Scientist: A glutamine on a loop stands out in this mostly helical site on the bacterial UPF0297 protein bpr_I2617. Here are the sequences, each numbered consecutively rather than by an antibody scheme.

Target: MADQDLGNTQYFKVEVEPETGVKKVLSVVYDALLEKGYNPVNQIVGYIMSGDPTYITSHQGARSLIMKVERDELVEEMLTEYIKSNDWARK

Starting nanobody: QVQLQESGGGLVQAGGSLRLSCAVSGITVSEAVMYWYRQAPGKQRELVAIILDERFRDYADSAKGRFTISRDNTKNTVYLQMDNLKPEDTAVYYCNAYLFLRSYWGQGTQVTVSS

Structure prediction before any mutation:
Amino acid sequence: MADQDLGNTQYFKVEVEPETGVKKVLSVVYDALLEKGYNPVNQIVGYIMSGDPTYITSHQGARSLIMKVERDELVEEMLTEYIKSNDWARK
Amino acid sequence: QVQLQESGGGLVQAGGSLRLSCAVSGITVSEAVMYWYRQAPGKQRELVAIILDERFRDYADSAKGRFTISRDNTKNTVYLQMDNLKPEDTAVYYCNAYLFLRSYWGQGTQVTVSS
Repeated sequence: MADQDLGNTQYFKVEVEPETGVKKVLSVVYDALLEKGYNPVNQIVGYIMSGDPTYITSHQGARSLIMKVERDELVEEMLTEYIKSNDWARK
Repeated sequence: QVQLQESGGGLVQAGGSLRLSCAVSGITVSEAVMYWYRQAPGKQRELVAIILDERFRDYADSAKGRFTISRDNTKNTVYLQMDNLKPEDTAVYYCNAYLFLRSYWGQGTQVTVSS
């Protein structure tokens, strides 16, 4: 059951949604690229725009993991997090 | 303190099976990316299997169809079921946990497959 805030009649646990598998995949990919000396943003963007998995190192299983995510899922995850971090949904 | 303790290794005849366990304390396995690696004498350590969750599970080509990685979140334990073992599978097997920016390793368990 998702948590609700405490100040709005009913309170739930703060954590409404567990960290997604896509987010965990991205963290592995980011670190693997950094360890191999790449700019992770450049490489991840290159993969998303081209579909060419060789942008992503095989180190730490990164290529295998990212290839299990559809590219639009990657974009959706990133945009969702960007929207949350910029608080666009508050009104 | 984070600790990973492998067990279940041993000597087995070719064609046999073993189940390795990795008991984890100090972190929650469901929050980590869990790996099995192996290292045969004179060879580089190589990735064998990955589990993040049911969707994100994969294997090295040498392990596909024979090995199965799984986890039991209630016991905070990861497993490697190894079937149809071959002499080439002889190695020290290591459990590895990756949790954002940090990697944790077990001490390893020896698997020896005799022909």

Colleague: That is the target's Gln60, which meets binder Tyr35 and Tyr98. Every structure and outcome here is computed, not measured. Each round is compared with the working design, the best so far, and swaps always refer to the binder.

Scientist: In CDR2, Arg55 forms a salt bridge with target Glu73 and hydrogen-bonds to the backbone of target Lys68. What does R55N do?

Colleague: It is predicted to be neutral, so we keep arginine. The salt bridge may be dispensable, but the variant's placement is uncertain.

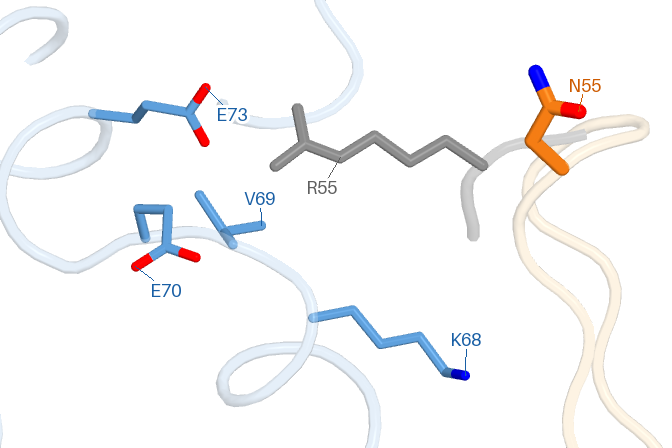
R55N near target Lys68 and Glu73, with the old side chain gray, the new one orange and target residues blue. Only one of the repeated predictions is pictured each time, with dashes for its possible hydrogen bonds; the text follows the consensus of the predictions, so the two can differ.

Scientist: And V33M+F56Y? Val33 in CDR1 touches target Val28, while Phe56 in CDR2 lies against target Gly21, Val25, Lys68 and Val69.

Colleague: The modelled interaction gets weaker, with no reliable pose. A longer side chain at 33 or a hydroxyl at 56 could crowd these largely nonpolar contacts.

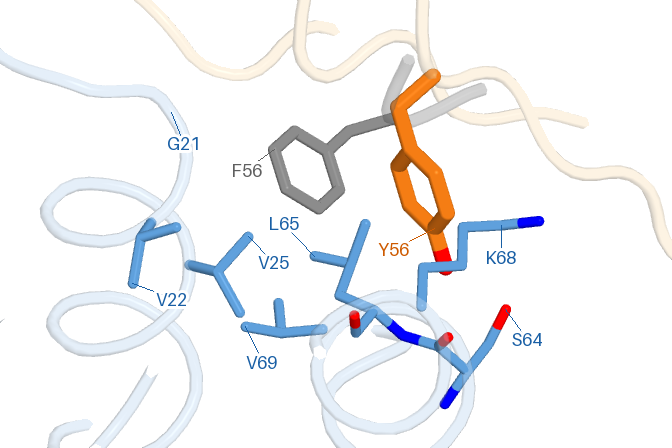
F56Y, laid onto the earlier pose, near target Val25, Lys68 and Val69.

Scientist: What about S30P+Y98F? Ser30's backbone hydrogen-bonds to target Lys24. Tyr98, in CDR3, rests on target Val28, Asp31 and Gln60 and hydrogen-bonds to that aspartate.

Colleague: The pair is predicted to be helpful and becomes the working design. Pro30 keeps the backbone bond. Phe98 loses its hydrogen bond but adds target Ser27 to its contacts, and binder Leu52 and Leu101 gain packing. Proline may stiffen CDR1, or the ring may sit better without a hydroxyl.

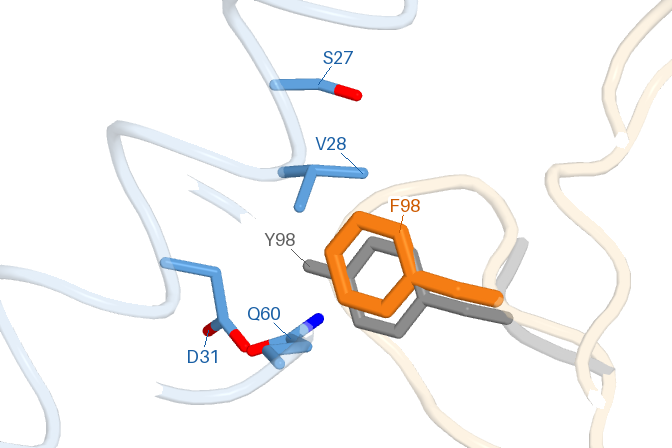
Y98F beside target Ser27, Val28, Asp31 and Gln60.

Scientist: Pro30 has that backbone bond, and binder Glu31 only grazes target Lys24. How does P30S+E31D fare?

Colleague: It is disfavored by the calculation. Both positions contact Lys24 as before, and binder Val33 now reaches it, but Arg55's salt bridge and some CDR2 packing disappear. The binder may shift slightly.

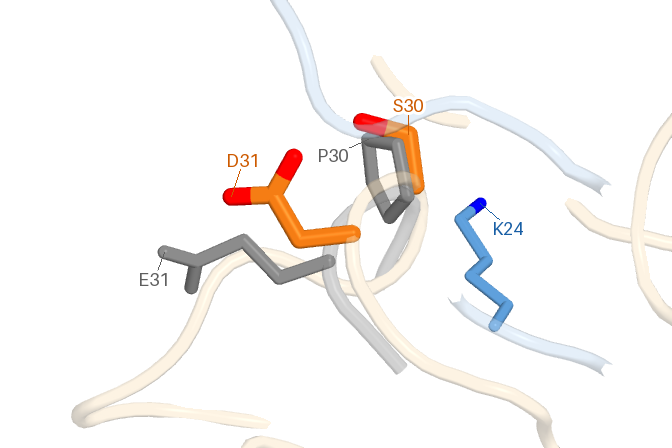
P30S+E31D near target Lys24.

Scientist: Consider R57N+D58Q. Arg57's backbone bonds to target Lys68, while Asp58 hydrogen-bonds to target Ser64 and touches both.

Colleague: That is predicted to weaken binding greatly, and no trustworthy pose emerges. A short, negative side chain plausibly suits the serine and lysine, though either swap could be responsible.

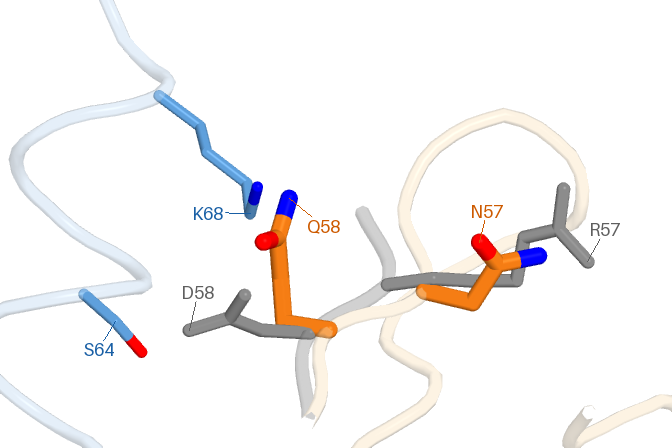
R57N+D58Q, laid onto the earlier pose, by target Ser64 and Lys68.

Scientist: Ile50 in CDR2 nestles against target Gly61 and Leu65. What happens with I50S?

Colleague: This single swap is predicted to be very harmful. The new geometry is uncertain, but small, polar serine probably leaves a gap beside the leucine.

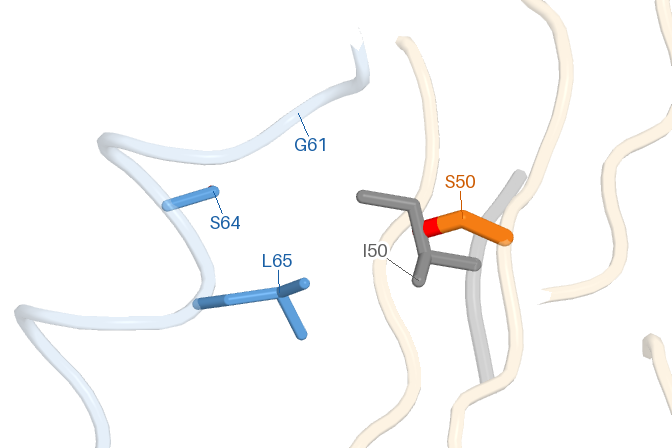
I50S beside target Gly61, Ser64 and Leu65.

Scientist: R55Y+F98L replaces the partner of target Glu73 and the ring over target Ser27, Val28, Asp31 and Gln60. The result?

Colleague: The modelled interaction gets much weaker, without a dependable pose. Since asparagine seems tolerated at 55, I suspect the lost ring at 98, although tyrosine's bulk at 55 could also matter.

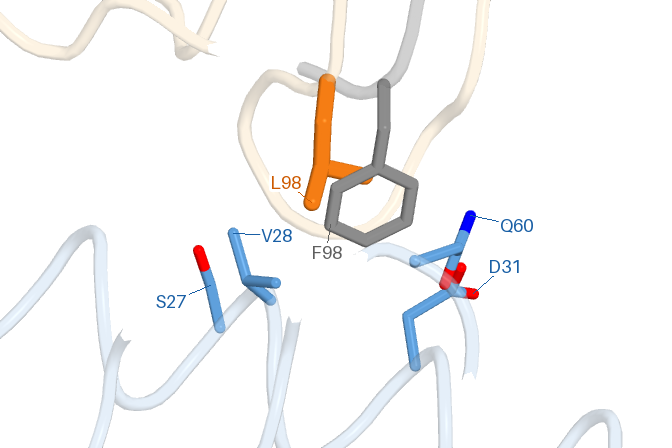
F98L near target Ser27, Val28, Asp31 and Gln60.

Scientist: And I50T+F56V? Ile50 covers target Gly61 and Leu65, and Phe56 covers target Val25, Lys68 and Val69.

Colleague: The calculation strongly disfavors it and cannot place the binder firmly. Both side chains shrink, presumably burying less nonpolar surface.

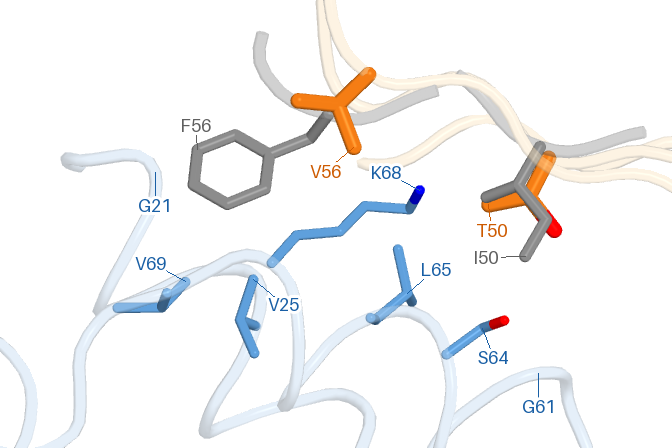
I50T+F56V near target Val25, Gly61, Leu65 and Val69.

Scientist: What of P30F+F56I+F98I? It changes the proline bonded to target Lys24 and the rings on target Val25 and Val28.

Colleague: It is predicted to be highly deleterious, with no settled pose. Branched isoleucines may not replace flat rings, but three simultaneous swaps obscure the cause.

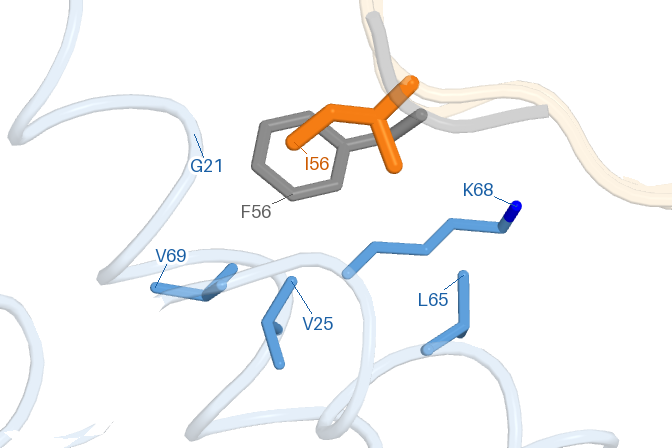
F56I beside target Val25, Leu65, Lys68 and Val69.

Scientist: Phe100 in CDR3 has no consistent contact with the target. Does F100N matter?

Colleague: It is predicted to strengthen binding, so we carry it forward. Asn100 makes no consistent contact either, leaving the gain unexplained. A polar residue may simply suit this stretch of loop.

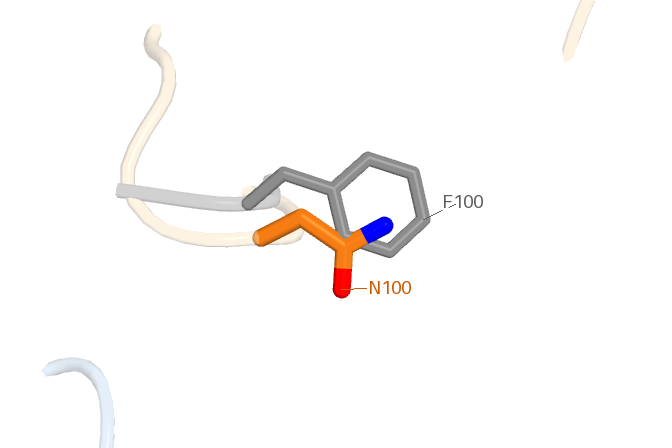
F100N, with no target residue close enough to draw.

Scientist: How about F56Y+F98S? Phe56 sits on target Val25, Lys68 and Val69, and Phe98 on target Ser27, Val28 and Asp31.

Colleague: Predicted binding weakens sharply, and the pose is unresolved. Serine would leave Val28 less covered, and Tyr56 again appears in a disfavored pair.

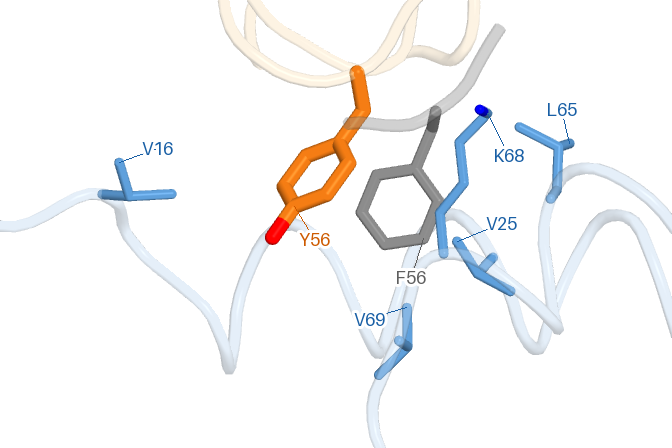
F56Y near target Val25, Leu65, Lys68 and Val69.

Scientist: What does P30S do alone, given Pro30's backbone bond to target Lys24?

Colleague: It is predicted to be harmful. Serine keeps the bond, so contacts don't explain the loss; loop shape might. This suggests proline contributes to the gain from S30P+Y98F, and that serine could account for the loss with P30S+E31D.

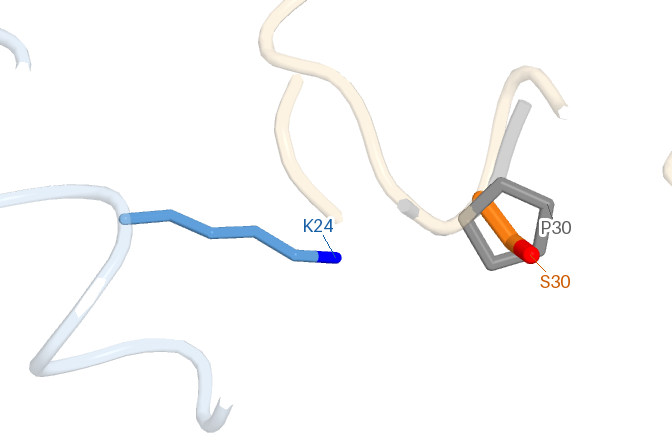
P30S next to target Lys24.

Scientist: Take D58H+F98Y. Asp58 hydrogen-bonds to target Ser64, and Phe98 leans on target Ser27, Val28 and Asp31.

Colleague: The pair is heavily disfavored by the calculation, with no credible pose. The starting design accommodates Tyr98, which casts some suspicion on losing the aspartate.

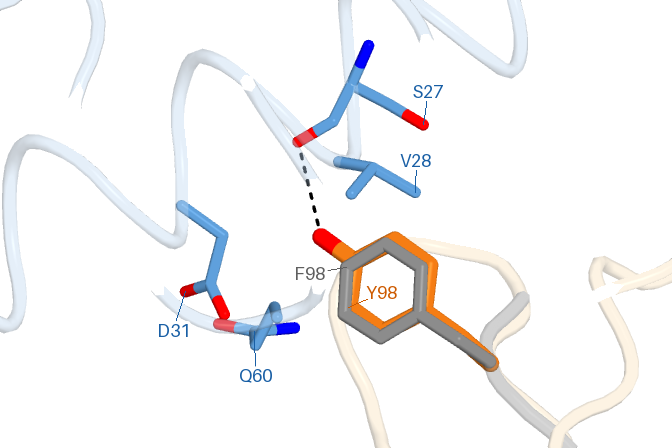
F98Y by target Ser27, Val28, Asp31 and Gln60.

Scientist: And P30R+F56L, replacing the proline at target Lys24 and the ring on target Val25, Lys68 and Val69?

Colleague: That is predicted to be harmless but no better, so the working design stands. Arg30 keeps the backbone bond, and Leu56 touches only target Gly21. Binder Ile50 loses target Gly61, but Leu52 reaches target Leu65 and Asp58 forms a salt bridge with target Lys68, perhaps compensating.

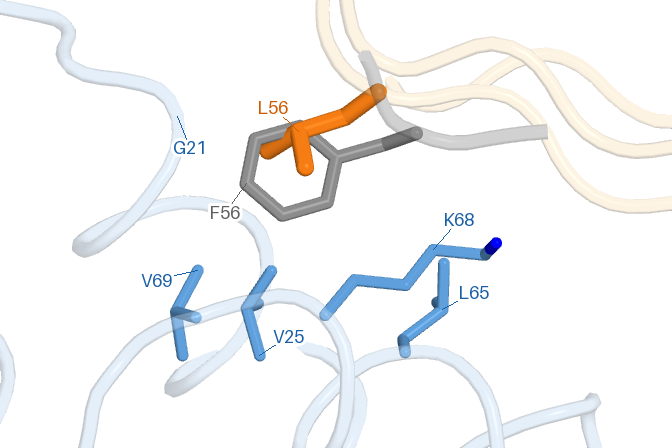
F56L near target Gly21, Val25, Lys68 and Val69.

Scientist: Pro30 and Arg57 bond through their backbones to target Lys24 and Lys68, respectively. What about P30K+R57I?

Colleague: The modelled interaction gets stronger, and we adopt both swaps. The two backbone bonds persist, so contacts offer no explanation. Isoleucine might favor an extended backbone or reduce repulsion near Lys68, but neither swap is isolated.

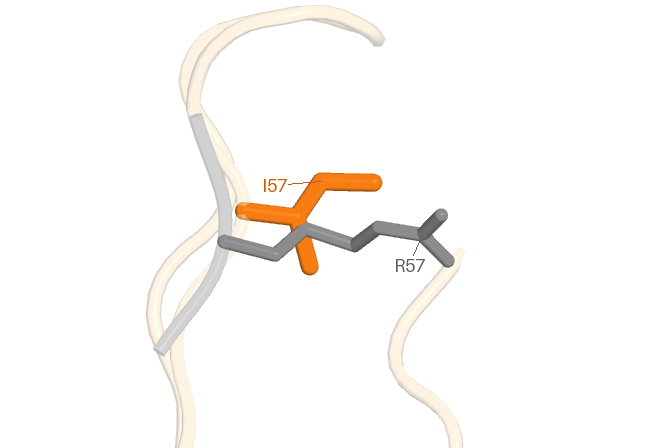
R57I, with no target residue near enough to show.

Scientist: Leu52 in CDR2 touches target Lys24 and Val25, while Phe98 meets target Ser27, Val28 and Asp31. How does L52D+F98Y do?

Colleague: It is predicted to be severely deleterious, leaving the pose in doubt. Despite the nearby lysine, burying a carboxylate against valine is probably costly. The tyrosine may contribute too.

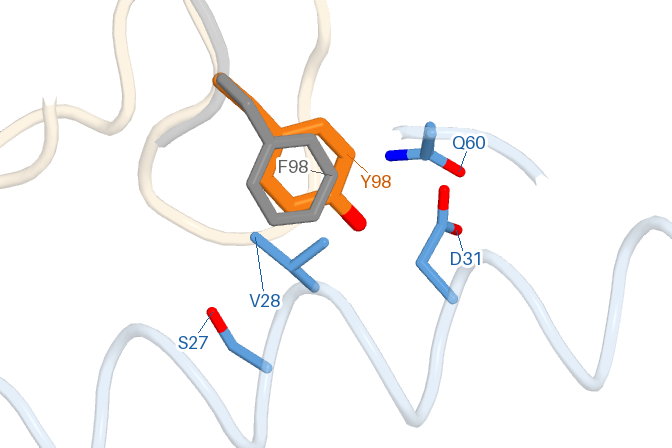
F98Y, laid onto the earlier pose, beside target Val28 and Asp31.

Scientist: And F56R+I57V? Phe56 contacts target Gly21, Val25, Lys68 and Val69, and Ile57's backbone bonds to that lysine.

Colleague: The modelled interaction becomes far weaker, with no convincing placement. Valine is a modest change, so the likelier cause is a positive charge among the target's valines, next to its lysine.

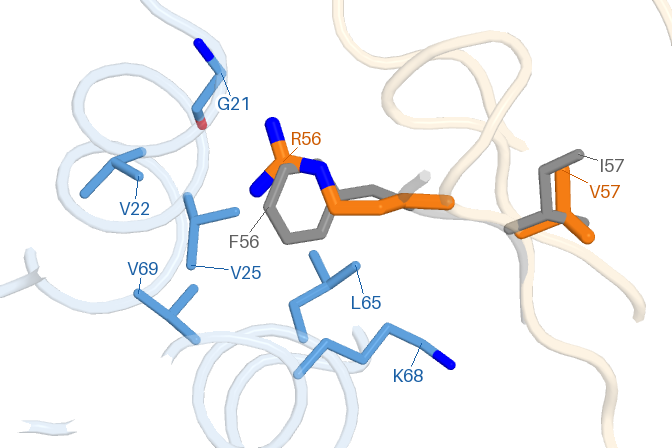
F56R+I57V, laid onto the earlier pose, near target Val25, Lys68 and Val69.

Scientist: What about E31Y+F98Y? Binder Glu31 brushes target Lys24, and Phe98 spans target Ser27, Val28 and Asp31.

Colleague: This is predicted to be very harmful. Tyr31 gains a backbone bond to Lys24, but Tyr98 and binder Leu101 both lose Ser27. The hydroxyl may displace CDR3, although no round tests F98Y alone.

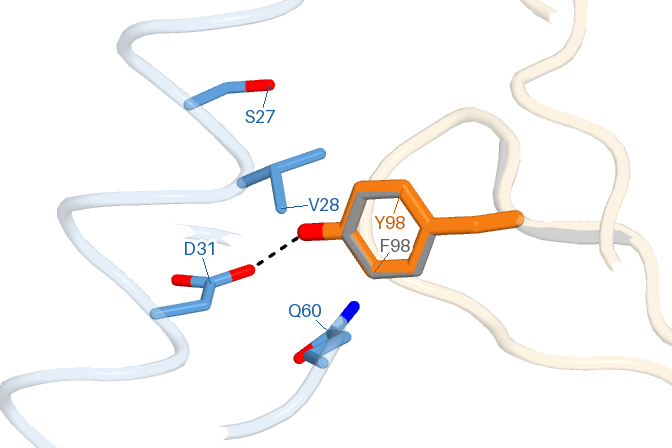
F98Y, with the old binder laid onto the new pose, near target Ser27, Val28 and Asp31.

Scientist: And E31D+L99G+L101A? Binder Glu31 scarcely meets target Lys24. In CDR3, Leu99 has no stable contact, and Leu101 touches target Ser27 and Tyr30.

Colleague: The trio is predicted to be beneficial and is kept. Binder Asp31 forms a salt bridge with Lys24, Gly99 skims the helix, and Ala101's backbone bonds to target Asp31. Framework Tyr37 now hydrogen-bonds to target Gln60, while Lys30's backbone bond and Phe98's contact with Ser27 go. Smaller side chains may let CDR3 settle closer, but no swap earns individual credit.

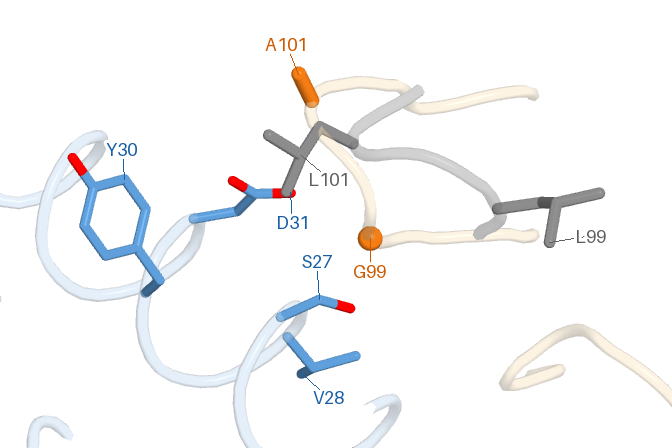
L99G+L101A beside target Ser27, Val28, Tyr30 and Asp31.

Scientist: Which design is best overall?

Colleague: That one, with a confidently modelled interface and far stronger predicted binding than the start. It carries S30K+E31D+R57I+Y98F+L99G+F100N+L101A.

Final nanobody: QVQLQESGGGLVQAGGSLRLSCAVSGITVKDAVMYWYRQAPGKQRELVAIILDERFIDYADSAKGRFTISRDNTKNTVYLQMDNLKPEDTAVYYCNAFGNARSYWGQGTQVTVSS

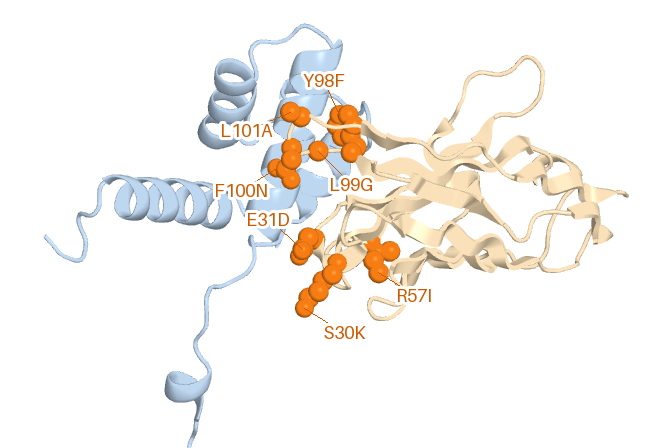
The final complex, with the target pale blue, the binder pale orange and side chains that differ from the start as orange spheres.

Scientist: So what does this target want from a binder?

Colleague: The predictions favor nonpolar cover for its helices: binder Ile50 on target Gly61 and Leu65, Leu52 by target Gly21 and Lys24, Phe56 over target Val25 and Val69, and Val33 and Phe98 on target Val28. Leucine at 56 is tolerated in one pairing.

Around that core they favor polar partners: binder Asp31 for target Lys24, Asp58 for target Ser64, and Tyr35, Tyr37 and Asn96 for target Gln60. Backbone bonds link binder Ile57 to target Lys68, and binder Asn100 and Ala101 to target Asp31, in a CDR3 with smaller side chains. Arg55's salt bridge looks optional.

They disfavor serine at 50, and at 30 relative to proline. Judging only from combined swaps, they also argue against charge at 52 or 56, tyrosine or branching close to the backbone at 56, and replacing Asp58 or Phe98.